Target, a CinA C-terminal domain-containing protein from Bacteria candidate phyla: MPEEVLRAHGAVSGQCAEAMVRGVCRLGGSACGLAVTGIAGPDGGTPTKPVGTVWVGVAVNSQAAAHHFLFDGDRAAVKWQSAQAALDLLRRALLASR

Starting antibody Fv: VH: QVQLQQSRAELARPGASVKMSCKASGYESTFGQNQWVKQRPGQALEWIGYIRAGFGSKKNNQKFKDKATLTADKSSSTAYMQLSSLTSDDSAVYYCARKEGNSYYWGQGTTLTVSS VL: DIVLTQSPAILSVTPGDSVSLSCRASQSIDDILHWYQQRSHESPRLLITYASKLESGIPSRFSGNGSGTDFTLNINSVETEDFGMYFCQQVYGLPLTFGGGTKLEIK

Folding the sequences together gives this model.
Amino acid sequence: MPEEVLRAHGAVSGQCAEAMVRGVCRLGGSACGLAVTGIAGPDGGTPTKPVGTVWVGVAVNSQAAAHHFLFDGDRAAVKWQSAQAALDLLRRALLASR
Amino acid sequence: QVQLQQSRAELARPGASVKMSCKASGYESTFGQNQWVKQRPGQALEWIGYIRAGFGSKKNNQKFKDKATLTADKSSSTAYMQLSSLTSDDSAVYYCARKEGNSYYWGQGTTLTVSS
Amino acid sequence: DIVLTQSPAILSVTPGDSVSLSCRASQSIDDILHWYQQRSHESPRLLITYASKLESGIPSRFSGNGSGTDFTLNINSVETEDFGMYFCQQVYGLPLTFGGGTKLEIK
């Protein structure tokens, strides 16, 4: 499935982020997980996916979702924003699962 | 659930400035965005820009770079937009919207009328 | 800028008809397109995210499909409350842009 997703949607996609987070949960045997895929720059942008494009996959108890962001700043800023968003999204998903 | 309350309708003269507010109540994340959108009567929506106060970042549509200034007061959960050098083309309804992950919440709009 | 072209501009129908509204992007935007309804004198109401994901509280008669450049909003069996404006929005790239809209009106 991940190779089909990569071929159809690319690595920086919601479908990829969902597949990644499901895989992390499966391999780690955990009820929750995070996955982040994106273009932090300065290079790596494509004609159709600008630098700062980030997808965050969040999974709790077999429910996975992907969230899209366009972040500003240099590579370090994009990475920092992505990490903060991912952790906050997971925290909120865990609260909602109660 | 986020509720957005926008400031009251404004009447202004050409050349003046106005500052509108959008107060959020309810859930607010650090990654959330307050966006501003313009709609002239009978016309499509135009994106003005957004501010992401939790990360201290903002982005303007280049079309509005010299027209709209976006700020936020995180402690009061209020986003602001100042429109400067007003002309009749600025007469419109201005919406704020809050993006929280995949969810969007819209304010009721603030009507600005610019007349001589 | 990514231009979204909606067609038709006006769609006149009788309640009970099923309709499709088109949104075409000037470049590929993957599936990162949202659909809104706006009734007269109201704020926009989010219907569909990411081309096909129905928002909570939106009736199942609404659906969306498409990816890349061509997107469709479907309304099966239009009800009287459905008349108004419909906009698509892309959130793929900056500046964020909206389509020009389709007015759904009673015949």

The site spanned a strand running from target Ala66 to Asp72, a helical face from Trp80 to Arg92, and a loop from Pro47 to Pro50, with Trp55 nearby. The heavy chain covered the helix, the light chain reached the loop, and both met the strand. Numbering is sequential along each chain, not by an antibody scheme.

All structures and changes in binding here were predicted, not measured. Each candidate was built on the baseline, the best design up to that point, and compared with it.

## Candidate 1

With heavy F55I and light V91F, computed binding went down sharply. Heavy Phe55 in CDR-H2 had rested against target Phe71, Trp80, Gln81 and Gln84, while light Val91 in CDR-L3 only grazed His68 and Leu70. No reliable pose emerged for the new complex. Losing a broad aromatic face or crowding the strand could each have been responsible, and neither replacement was kept.

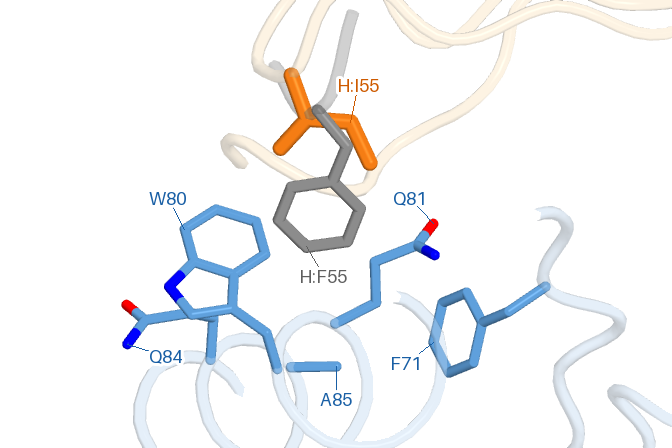
Heavy F55I beside target Phe71, Trp80, Gln81 and Gln84, with the old side chain gray, the new one orange and target residues blue. The close-ups each come from a single predicted structure, whose polar contacts are dashed; a bond that most other predictions lack is treated as absent in the text.

## Candidate 2

Heavy Y27D/S29K lowered computed binding by a large margin. In CDR-H1, Tyr27 had lain against target Arg92, and Ser29 had lightly brushed Asp88 and Arg92. The model could not place this candidate with confidence. A lysine so near Arg92 might have been repelled, but the two replacements could not be judged separately. The starting design remained the baseline.

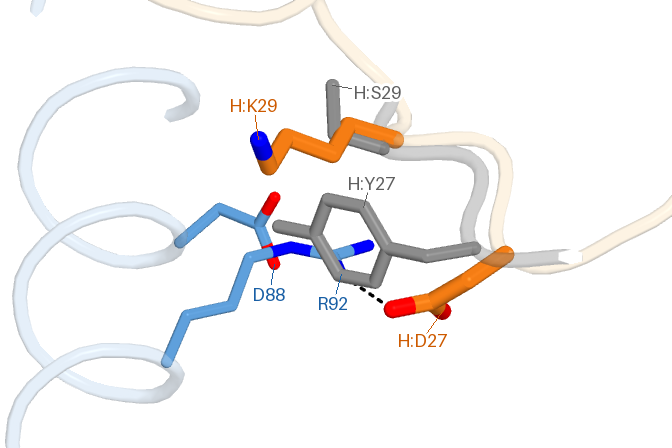
Heavy Y27D/S29K with target Asp88 and Arg92.

## Candidate 3

Computed binding went up with heavy G101S. Gly101 in CDR-H3 had hardly reached target His67, whereas serine formed a hydrogen bond to it. Neighboring heavy Asn102 stopped packing against that histidine. The small hydroxyl probably supplied a polar partner without needing much room, and Ser101 joined the baseline.

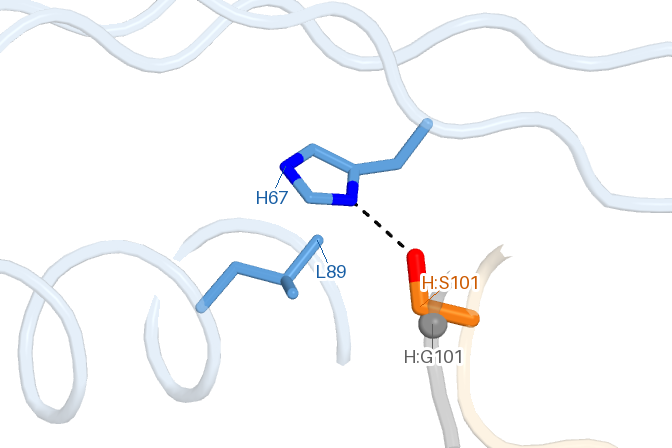
Heavy G101S with target His67 and Leu89.

## Candidate 4

Light Y50G/Y92F left computed binding about level. Glycine at position 50 in CDR-L2 gave up the tyrosine's packing against target Trp55 and His68. Phe92 in CDR-L3 still lay against Thr48, Lys49 and Pro50 but, lacking a hydroxyl, lost the hydrogen bonds to that loop's backbone. Either these contacts mattered little or the effects offset each other. The baseline was unchanged.

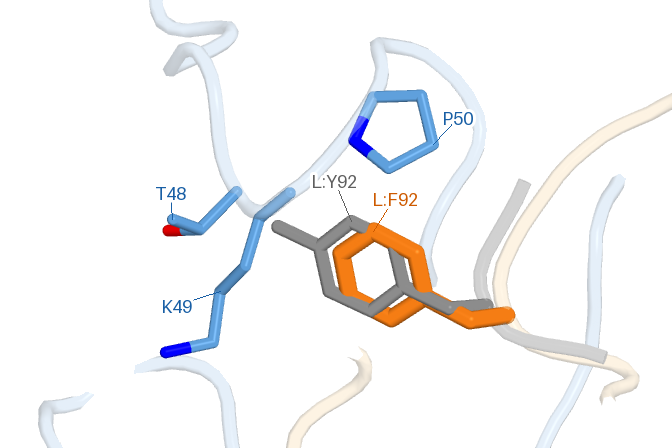
Light Y92F with target Thr48, Lys49 and Pro50.

## Candidate 5

Heavy R52Y sent computed binding down. Arg52 in CDR-H2 had hydrogen-bonded to the backbone of target Leu70 and packed against Phe71. Tyrosine did both and also leaned on Leu70, so the local contacts did not explain the decline. Elsewhere, CDR-H1 contacts shifted, and hydrogen bonds from heavy Tyr50 to target Asp72 and from light Tyr92 to Lys49 disappeared. The rigid ring may have altered how the antibody sat, and Arg52 stayed.

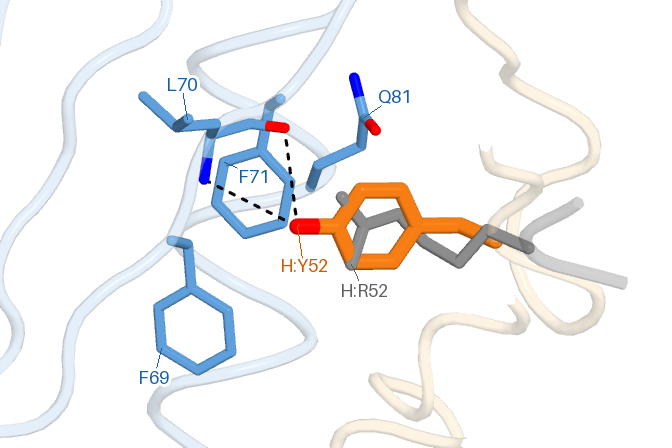
Heavy R52Y with target Phe69, Leu70 and Phe71.

## Candidate 6

For heavy Y27D and light V91H, computed binding went up substantially. Tyr27 had packed against and hydrogen-bonded to target Arg92. Aspartate instead formed a salt bridge with it, along with a backbone hydrogen bond. More of CDR-H1 engaged too: Glu28 and Ser29 met Arg92, and the backbone of Thr30 bonded to Asp88. On the light chain, His91 settled against target Leu70, which valine had only skimmed.

Charge pairing and better filling were both plausible contributors, and both replacements were carried forward. Since Asp27 had also been in candidate 2, that earlier drop more likely came from Lys29 or its pairing with Asp27.

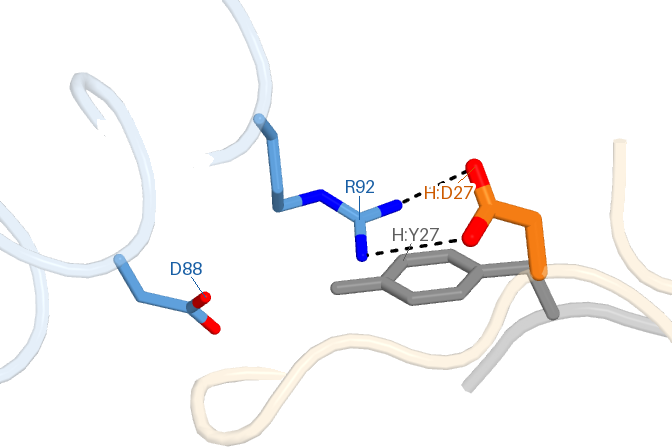
Heavy Y27D with target Asp88 and Arg92.

## Candidate 7

Computed binding fell with heavy R52I and light Y50W. Ile52 still touched target Phe71, but its nonpolar side chain could not replace arginine's hydrogen bond to the Leu70 backbone. Trp50 kept the packing against Trp55 and His68 while losing tyrosine's hydrogen bond to His68. Heavy Lys59 gained a salt bridge to Asp72, evidently not enough to compensate. Either replacement could have caused the decline, and both were dropped.

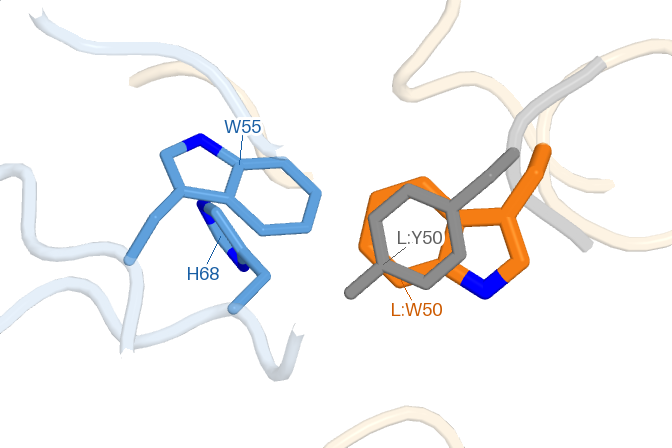
Light Y50W with target Trp55 and His68.

## Candidate 8

Light Y92S raised computed binding. Serine gave up the ring's packing on target Thr48, Lys49 and Pro50 and the bond to the Lys49 backbone, but still hydrogen-bonded to the backbone of Thr48. Light Ser28 and Asp30 now contacted Thr48, and heavy Lys59 formed a salt bridge with Asp72, although light Ile32 lost touch with Trp55. Removing the ring may have let CDR-L1 approach the target loop. Ser92 entered the baseline.

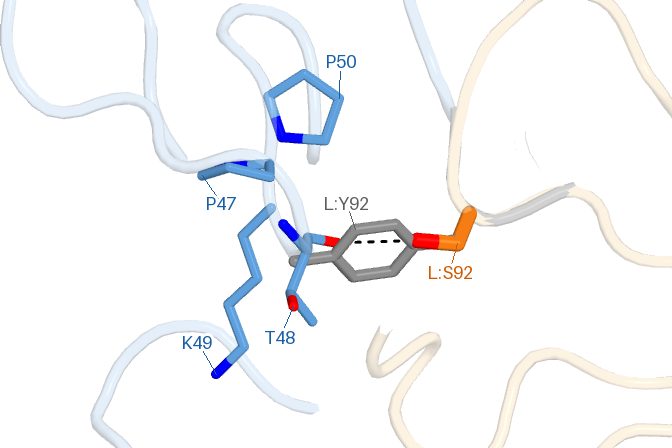
Light Y92S with target Pro47, Thr48, Lys49 and Pro50.

## Candidate 9

Under light H91Q, computed binding went down. Histidine had packed against target Leu70, whereas glutamine made only glancing contact with Leu70 and His68. Some CDR-H1 contacts with Asp88 and Arg92 were also lost, while heavy Asn102 gained contact with His67. A compact ring seemed to suit this spot better than a flexible amide, so His91 was retained.

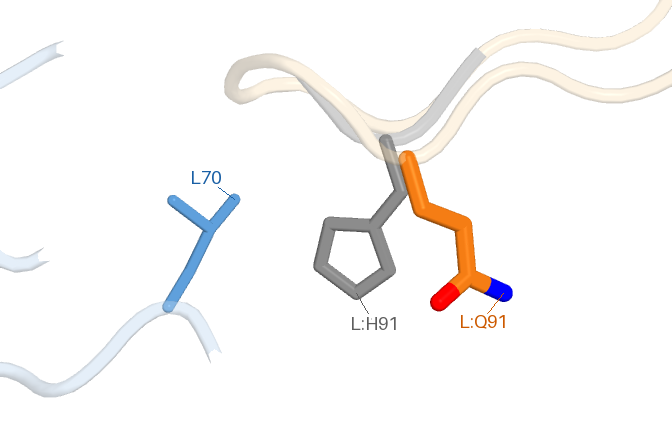
Light H91Q with target Leu70.

## Candidate 10

Light I32H brought computed binding down steeply. Ile32 in CDR-L1 had packed against target His68, which the new histidine scarcely touched. Heavy Asn102 also lost its bond to the His68 backbone, and heavy Thr30 and Phe55 lost some packing on the helix. A flat, polar ring was probably a poor substitute for the branched nonpolar side chain, and isoleucine stayed.

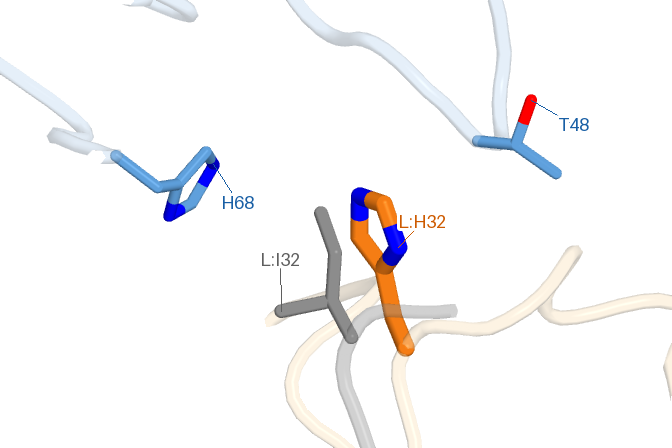
Light I32H with target Thr48 and His68.

## Candidate 11

Computed binding declined with heavy F55V. Phenylalanine had covered target Phe71, Trp80, Gln81, Gln84 and Ala85, but valine barely reached Trp80 and Gln81. Heavy Phe31 picked up part of the vacated surface, while heavy Thr30 lost its hold on Asp88. As candidate 1 had suggested, a smaller aliphatic side chain seemed unable to fill this patch between strand and helix. The baseline kept Phe55.

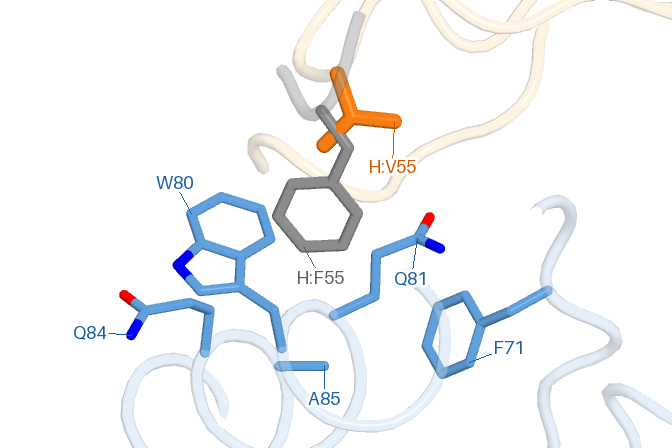
Heavy F55V with target Phe71, Trp80, Gln81, Gln84 and Ala85.

## Candidate 12

Heavy N102Q reduced computed binding. Asn102 in CDR-H3 had hydrogen-bonded to the backbone at both target Ala66 and His68. Glutamine kept the Ala66 bond and packed against His67, but missed His68. Light Tyr50 also lost its bond to His68, and light His91 its packing on Leu70. The extra methylene likely put the amide out of register with the strand, and the replacement was not adopted.

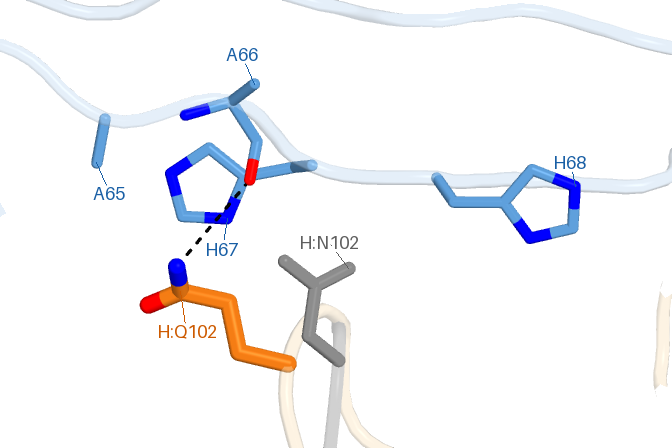
Heavy N102Q with target Ala66, His67 and His68.

## Candidate 13

With heavy S57N, computed binding held about steady. Ser57 in CDR-H2 had been just within reach of target Gln81, and the longer asparagine hydrogen-bonded to it. Such a bond may earn little if it merely replaces bonds to water. Ser57 remained in the baseline.

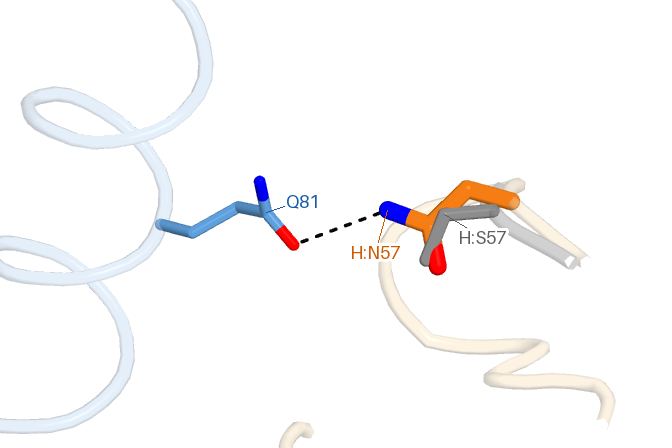
Heavy S57N with target Gln81.

## Candidate 14

Heavy S29D/S57N took computed binding down. Asn57 again bonded to target Gln81, and because it had been neutral alone, Asp29 was the likelier cause. Like serine, aspartate packed against Arg92, but it formed no salt bridge, and heavy Phe31 lost contact with that arginine. Another negative charge near heavy Asp27 and Glu28 and target Asp88 may have been unfavorable. Neither replacement was kept.

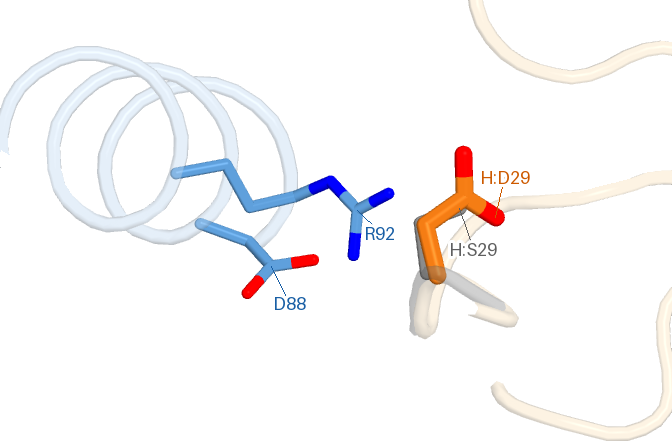
Heavy S29D with target Asp88 and Arg92.

## Candidate 15

Computed binding went down a long way with heavy N102R. Like glutamine, arginine kept the bond to the target Ala66 backbone and packed against His67, but lost the bond to His68. The heavy Lys59 salt bridge to Asp72, light Asp30 packing on Thr48 and the light Tyr50 bond to His68 also went. A long, charged side chain apparently fitted even less well against the strand, and Asn102 stayed.

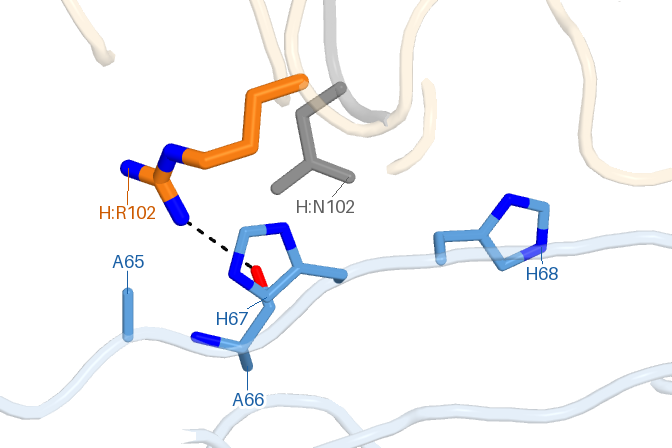
Heavy N102R with target Ala66, His67 and His68.

## Overall design

The best design was candidate 8, carrying heavy Y27D/G101S and light V91H/Y92S. Its computed binding was far above that of the starting Fv, and its interface was predicted with confidence.

Final sequence: VH: QVQLQQSRAELARPGASVKMSCKASGDESTFGQNQWVKQRPGQALEWIGYIRAGFGSKKNNQKFKDKATLTADKSSSTAYMQLSSLTSDDSAVYYCARKESNSYYWGQGTTLTVSS VL: DIVLTQSPAILSVTPGDSVSLSCRASQSIDDILHWYQQRSHESPRLLITYASKLESGIPSRFSGNGSGTDFTLNINSVETEDFGMYFCQQHSGLPLTFGGGTKLEIK

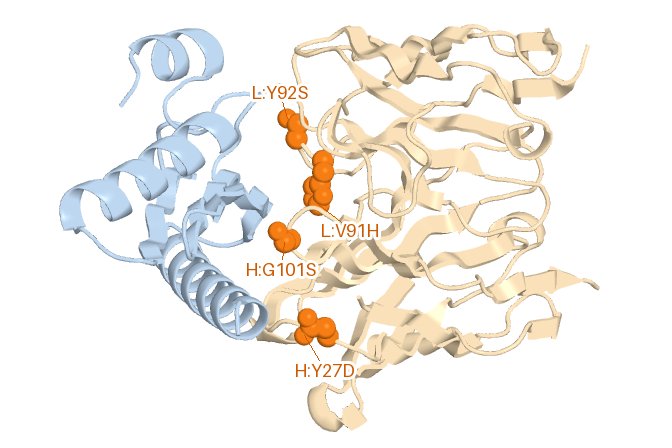
The whole final complex, with the target pale blue, the binder pale orange and side chains that differ from the start shown as orange spheres.

Along the target strand, the predictions favored polar side chains of the right reach: heavy Ser101 for His67, heavy Asn102 for the Ala66 and His68 backbone, and heavy Arg52 for the Leu70 backbone. They also favored light Ile32 packed against His68 and light His91 against Leu70. At the Thr48 loop, a small serine at light 92 did better than tyrosine.

On the helix, the predictions favored aromatic heavy Phe55 over the patch around Phe71 and Trp80. Heavy Phe31 covered the neighboring surface, though it was never varied. Acidic heavy Asp27 paired with Arg92, but its benefit was seen only together with light His91.

The predictions argued against shrinking heavy 55, lengthening heavy 102, putting either charge at heavy 29, exchanging heavy Arg52 for tyrosine, or placing histidine at light 32. An added contact was often not enough when it came at the cost of neighboring ones.